# Side-chain changes in a nanobody designed against a molybdopterin synthase sulfur carrier subunit

A proline in a helix marks the binding site on the target, the molybdopterin synthase sulfur carrier subunit from Planctomycetia. Around it lie helical leucines, valine and glycines, a strand bearing an arginine, and a neighbouring loop. All structures and outcomes described here were computed from predicted complexes and their interfaces, and none was measured.

Target sequence: MTDSQSTIEVAMFAAAKALAGSDSLTIELSAGATAGEVLVQLGERCPELQGLLPACRLAVDLQYVAADHLISPGAQLALIPPVSGG

Starting nanobody sequence: DVQLVESGGGLVQPGGSLRLSCVASGFKFAYFLMGWVRQAPGKGLEWVSDISFFGTTRYADSVKGRFAISRDNAKNTLYLQMNRLKPEDTAVYYCARHSGLGFPGTLDDIDIAGQGTQVTVSS

This is the structural model for those sequences.
């Protein structure tokens, strides 16, 4: 079994959905990946998101998390772009 | 043990230049938005600049065109090149890590700052 990397789906909302052209993106994560790594991998997968991603927040199981938060297998991920303003 | 250690401050004449450095440890530097904030004597904190994990930079209007932020992820180091310094730039400059829970370019997103380095611009 070579599942040291896993694939995970990240739900896309609002501006992120528009830029990605999809309501979700699938990325590959290594064991021990953090929320910050998810953001980097999303930008690697979809370069159109790179300008937006630093302003986004990641929700893990319906809670916003800091960039050092570890991602559990099976976690429910959503990329939440900023609401207007700013 | 998350630490941010600033250096490179000093006394400089108006029109001069300084380069600030911030060495980070205890976290995966490359995955964080990083920035500089400053506090002039008797004033509150002011956001100066930040740089994303993709290298995109932003600047306060008061420093745009004079300051350049950069990062070297291999050395876990954040830099601020300050040119054409003015007396108004006199402040303690803090290296700041952004948590990602707030909005970038705001003080509310900062979760860790260093001890600060003094920059004094005076004749």
């Amino acid at each position: 079994m070579t599942d040291s990397q896993s694939t995970i789906e990240v739900a896309m909302f609002a501006a992120a959905k528009a830029l990605a052209g999809s309501d979700s993106l699938t990325i590959e994560l290594s064991a021990g990946a953090t929320a910050g790594e998810v953001l980097v991998q999303l930008g690697e997968r979809c370069p159109e998101l790179q300008g937006l991603l630093p302003a986004c927040r990641l929700a893990v199981d319906l809670q916003y998390v800091a960039a050092d938060h570890l991602i559990s297998p099976g976690a429910q991920l959503a990329l939440i772009p900023p609401v207007s303003g700013g | 043990d998350v630490q941010l250690v600033e250096s490179g401050g000093g006394l400089v004449q108006p029109g001069g230049s300084l380069r600030l450095s911030c060495v980070a440890s205890g976290f995966k530097f490359a995955y964080f938005l990083m920035g500089w904030v400053r506090q002039a004597p008797g004033k509150g904190l002011e956001w100066v600049s930040d740089i994303s994990f993709f290298g995109t930079t932003r600047y306060a209007d008061s420093v745009k065109g004079r300051f350049a932020i950069s990062r070297d992820n291999a050395k876990n180091t954040l830099y601020l090149q300050m040119n054409r310094l003015k007396p108004e730039d006199t402040a303690v400059y803090y290296c700041a890590r952004h948590s990602g829970l707030g909005f970038p370019g705001t003080l509310d997103d900062i979760d860790i700052a260093g001890q600060g380095t003094q920059v004094t611009v005076s004749s």

Numbering is sequential along each chain and follows no antibody scheme. In the starting model, binder residues Y31, F53 and F54 lay against the target's helices, with S52 and F53 meeting the proline, target P54. Binder F32, S99 and L101 engaged the target loop from Y64 to D68. Each round altered the binder and was compared with the current lead, initially this starting design.

## 1. Y31R

With Y31R, computed binding went down. The tyrosine had rested on target G36, E37 and V40, whereas the variant could not be placed with confidence. Arginine might seem a natural partner for E37, but a flat ring probably suited the helix surface left open by the glycine better than a flexible, charged chain.

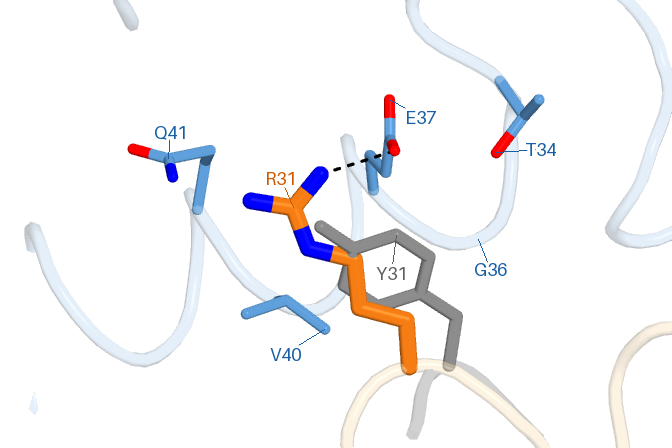
Y31R near target G36, E37 and V40, with the old side chain in gray, the new one in orange and target residues in blue. Here and below, any dashes link polar atoms that lie close in one sampled model; only those that persist from model to model count as bonds in the text.

## 2. F53I

The F53I change was expected to reduce affinity. Phenylalanine had reached a nonpolar patch formed by target L39, V40, L53 and P54; with isoleucine, the pose became uncertain. Although also hydrophobic, the shorter, branched side chain may have been unable to span this patch.

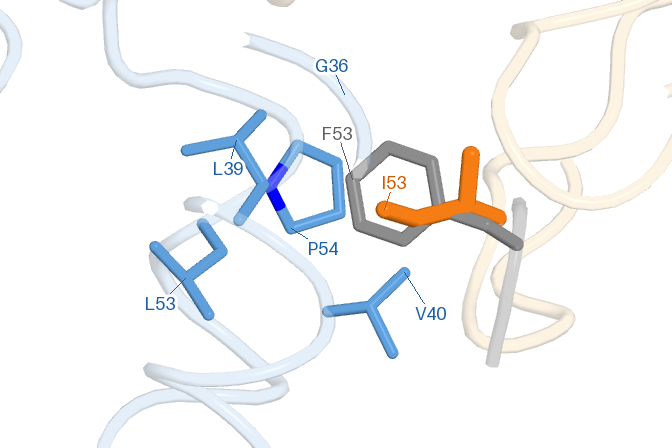
F53I with target L39, V40, L53 and P54.

## 3. L101W

L101W was inferior by the score. Leucine had lain against target Y64, V65 and A66, while its backbone formed a hydrogen bond to target R57. No reliable pose emerged for tryptophan, whose double ring was possibly too bulky for that arrangement.

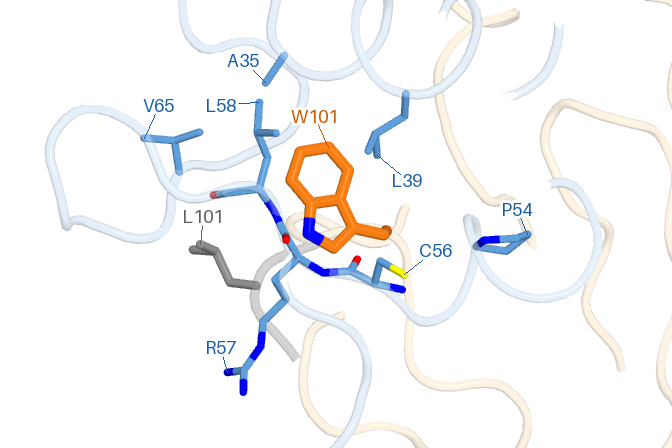
L101W laid onto the earlier design's pose, near target P54, R57 and V65.

## 4. P104G

Computed binding fell with P104G. The proline had contacted target A55, and the variant's placement was unresolved. Glycine removes both a nonpolar ring and a restraint on the backbone, and either loss could have mattered to this binder loop.

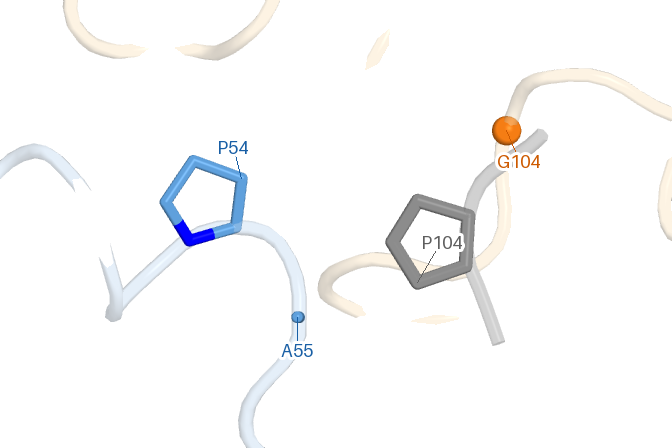
P104G beside target P54 and A55.

## 5. L33I

L33I was expected to enhance affinity, and the variant became the current lead. Leucine had only grazed target P54, but isoleucine packed against it. Because the two residues are isomers, the gain probably came from shape, with a branch nearer the backbone bringing nonpolar surface up to the proline ring.

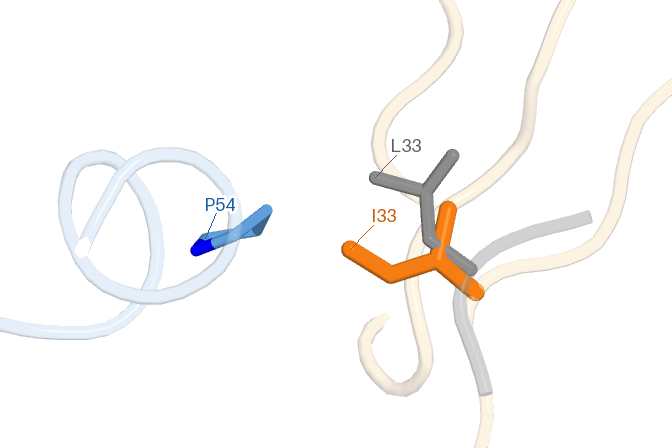
L33I beside target P54.

## 6. F53W

With F53W, computed binding went up, and the change was carried forward. In the preceding lead, phenylalanine contacted target L39, V40 and L53; tryptophan kept these partners and also reached target P54. Together with the isoleucine result, this suggested that the patch favored a broad aromatic surface.

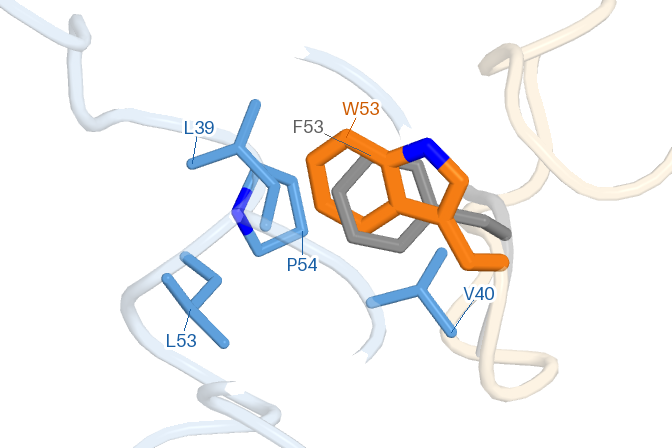
F53W with target L39, V40, L53 and P54.

## 7. F54L

F54L was far inferior by the score. The phenylalanine had covered target V40, G43, Q50 and L53, and the leucine variant lacked a dependable pose. A helical glycine leaves a shallow hollow, which a flat ring can plausibly cover more closely than a forked aliphatic chain.

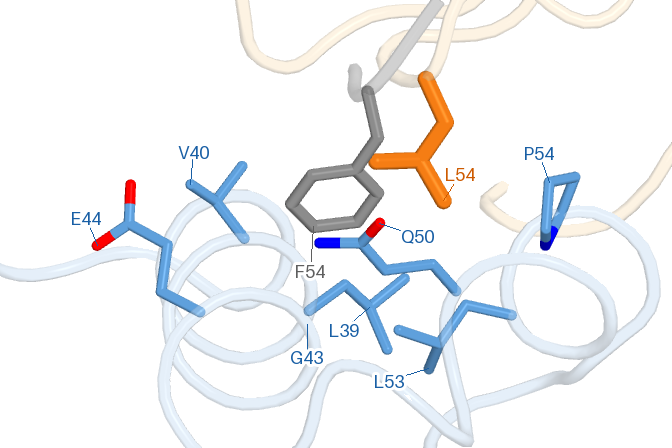
F54L with target V40, G43, Q50 and L53.

## 8. Y31K and R58V

Made together, Y31K and R58V sent computed binding sharply down. The tyrosine had contacted target G36, E37 and V40, while the arginine had only skirted target P54. The double variant could not be positioned reliably. Loss of the ring recalled round 1, but the effects of the two changes could not be separated.

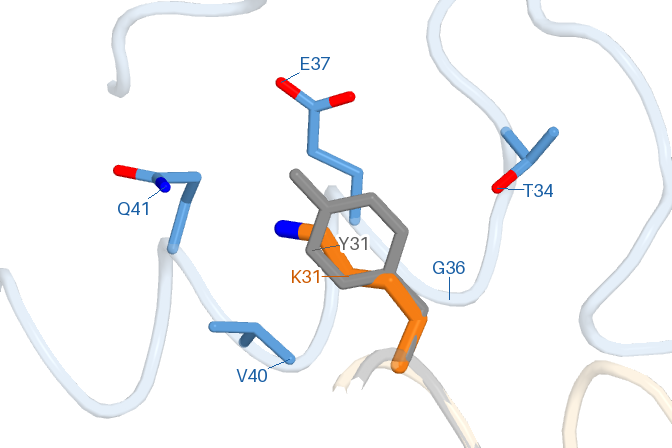
Y31K laid onto the earlier design's pose, near target G36, E37 and V40.

## 9. F54Y

F54Y was expected to reduce affinity. Tyrosine retained packing with target V40, G43 and Q50 and added hydrogen bonds to the backbone of V40 and G43, but lost target L53. Elsewhere, binder R97 gained a salt bridge with target D68, and binder D111 brought a like charge near that same aspartate. The new bonds may not have repaid the lost packing and the cost of taking a hydroxyl out of water.

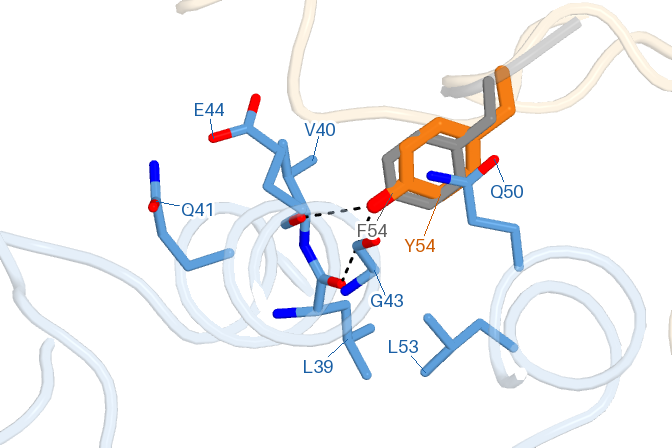
F54Y with target V40, G43, Q50 and L53.

## 10. R58Y and F103P

The pair R58Y and F103P was superior by the score, and both entered the current lead. Tyrosine settled against target P54, which arginine had hardly reached. Phenylalanine had brushed target R57, and proline made similarly light contact with target P54, A55 and R57. Meanwhile, binder F54 lost its packing with target L53, as did binder P104 with target A55. Fuller coverage of the target proline or a stiffer binder loop could explain the gain, but neither change was tested alone.

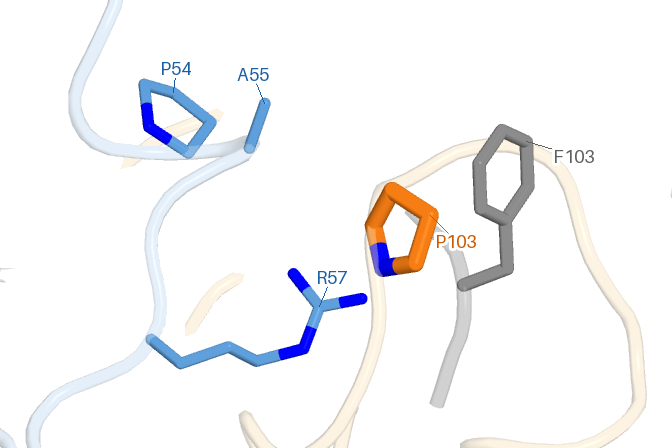
F103P near target P54, A55 and R57.

## 11. F32K

A large drop in computed binding followed F32K. Phenylalanine had leaned on target A67 and D68, and with lysine the complex was no longer confidently modelled. The nearby aspartate offered a possible charge partner, yet this apparently could not replace the packing of a ring against the loop.

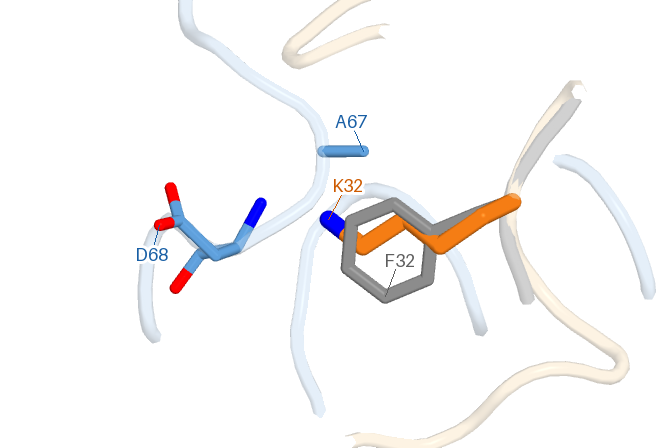
F32K laid onto the earlier design's pose, beside target A67 and D68.

## 12. G102E and P104D

Combining G102E with P104D was expected to reduce affinity greatly. The glycine had lightly touched target P54 and R57, and binder P104 now rested on target P54. No trustworthy pose was obtained for the variant. Acidic groups beside a nonpolar ring, or an altered loop shape, might have been responsible, with the share of each change unknown.

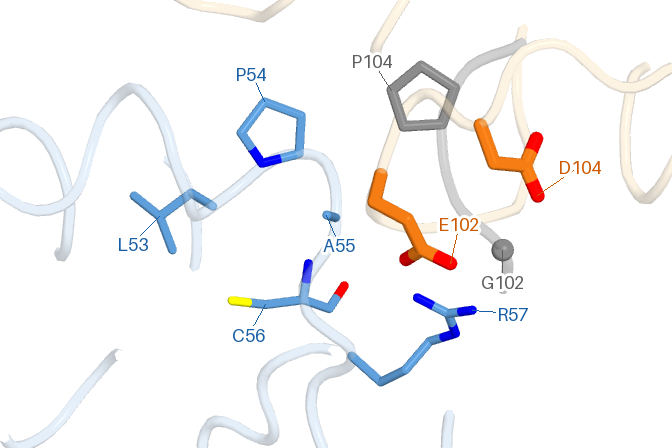
G102E and P104D laid onto the earlier design's pose, near target P54, A55 and R57.

## 13. P103Q

P103Q left computed binding essentially unchanged, so proline was retained. Glutamine packed against target A55, replacing glancing contacts with target P54, A55 and R57. The tolerance of a flexible, polar residue suggested that proline's rigidity was not essential here.

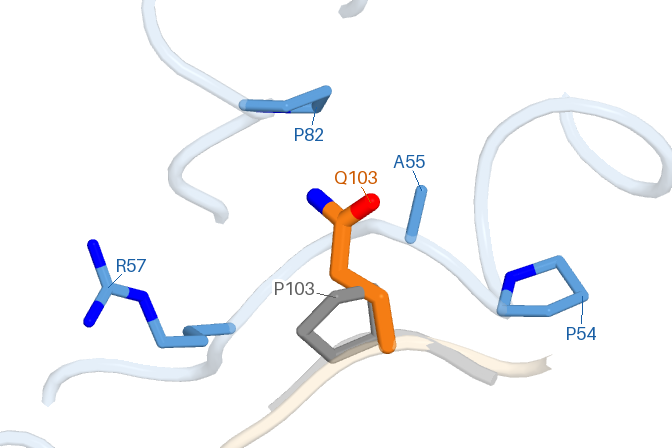
P103Q near target P54, A55 and R57.

## 14. Y31F

By the score, Y31F was about level with the current lead, and it was not adopted. Phenylalanine met target G36, E37 and V40 just as tyrosine had. The hydroxyl therefore seemed dispensable, with the ring supplying the useful contact.

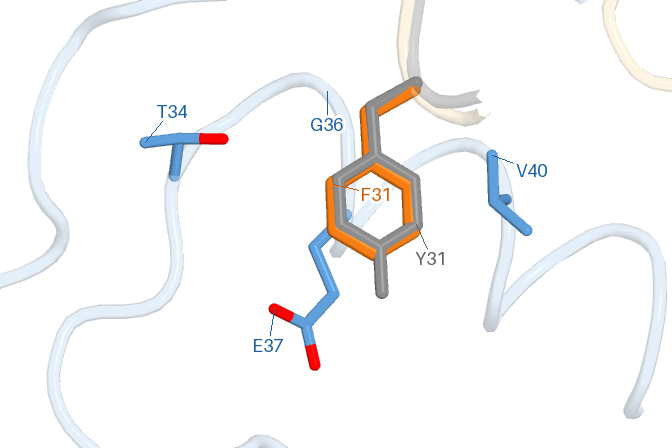
Y31F with target G36, E37 and V40.

## 15. L101F

With L101F, computed binding went down steeply. Phenylalanine preserved the backbone hydrogen bond to target R57 and the packing with V65 and A66, and added target Y64, which leucine did not engage in the current lead. These contacts did not explain the loss, although the earlier tryptophan result was also consistent with a limit on bulk.

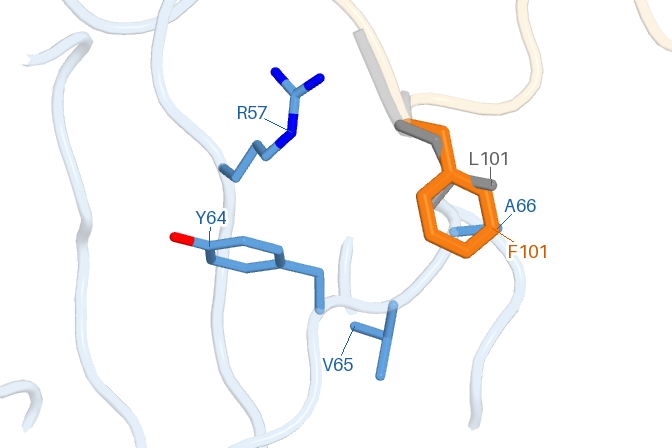
L101F with target R57, Y64, V65 and A66.

## 16. P103Y

P103Y was expected to leave affinity much the same, and the current lead stood. Tyrosine turned light contacts with target A55 and R57 into packing, while binder F32 lost its contact with target D68. These effects may have cancelled, or the position may simply have contributed little.

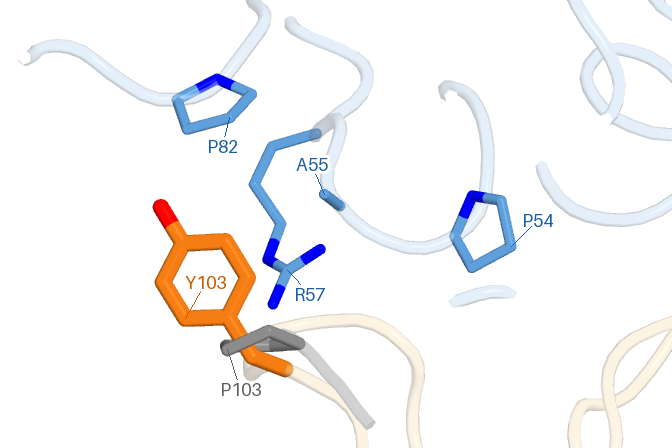
P103Y near target P54, A55 and R57.

## 17. Y58V

The Y58V variant was inferior by the score. Tyrosine had lain against target P54, whereas valine made no persistent contact with the target, presumably because it was too short. Binder F54 regained target L53, but this apparently did not compensate.

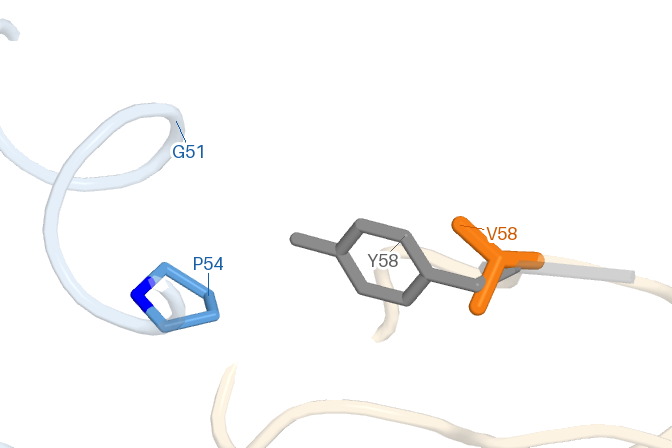
Y58V near target G51 and P54.

## 18. T56N

Computed binding rose with T56N, and the change was kept. Threonine had just reached target Q50; asparagine extended this faint contact to target G51 and P54. Binder F54 also recovered its packing with target L53. The benefit may thus have been indirect, though such light contacts gave no firm explanation.

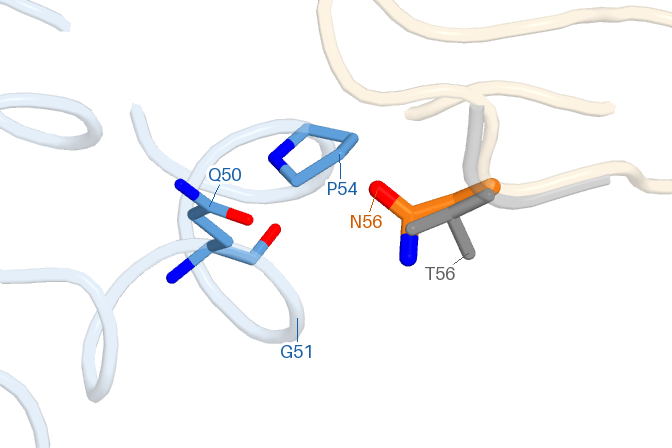
T56N near target Q50, G51 and P54.

## The final design and what the predictions favored

The best design overall came from round 18 and carried L33I, F53W, T56N, R58Y and F103P. It was far superior to the start by the score, and its interface was predicted with confidence.

Final nanobody sequence: DVQLVESGGGLVQPGGSLRLSCVASGFKFAYFIMGWVRQAPGKGLEWVSDISWFGNTYYADSVKGRFAISRDNAKNTLYLQMNRLKPEDTAVYYCARHSGLGPPGTLDDIDIAGQGTQVTVSS

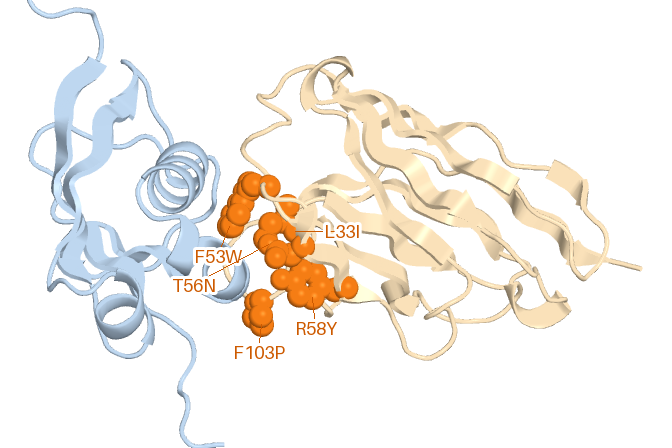
The whole final complex, with the target in pale blue, the binder in pale orange and side chains that differ from the start as orange spheres.

The predictions favored aromatic side chains across the target's helices: tyrosine or phenylalanine at binder position 31, tryptophan at 53 and phenylalanine at 54. Around target P54, they preferred isoleucine at binder position 33, asparagine at 56 and proline at 104. Tyrosine outranked valine at 58, although it was not among the final model's principal contacts. Position 103 accepted proline, glutamine and tyrosine about equally.

Along the target loop, the favored binder residues were F32 and L101. The final model also held a backbone hydrogen bond between binder S99 and target A67, and a salt bridge between binder R97 and target D68, with the like-charged binder D111 nearby. None of those three binder positions was varied.

The predictions disfavored positive charges in place of the rings at binder positions 31 and 32, aliphatic residues at 53 or 54, a hydroxyl on the ring at 54, aromatic bulk at 101, glycine at 104 and paired acids at 102 and 104. Overall, they favored nonpolar side chains closely fitted to this surface over added charges or hydrogen bonds.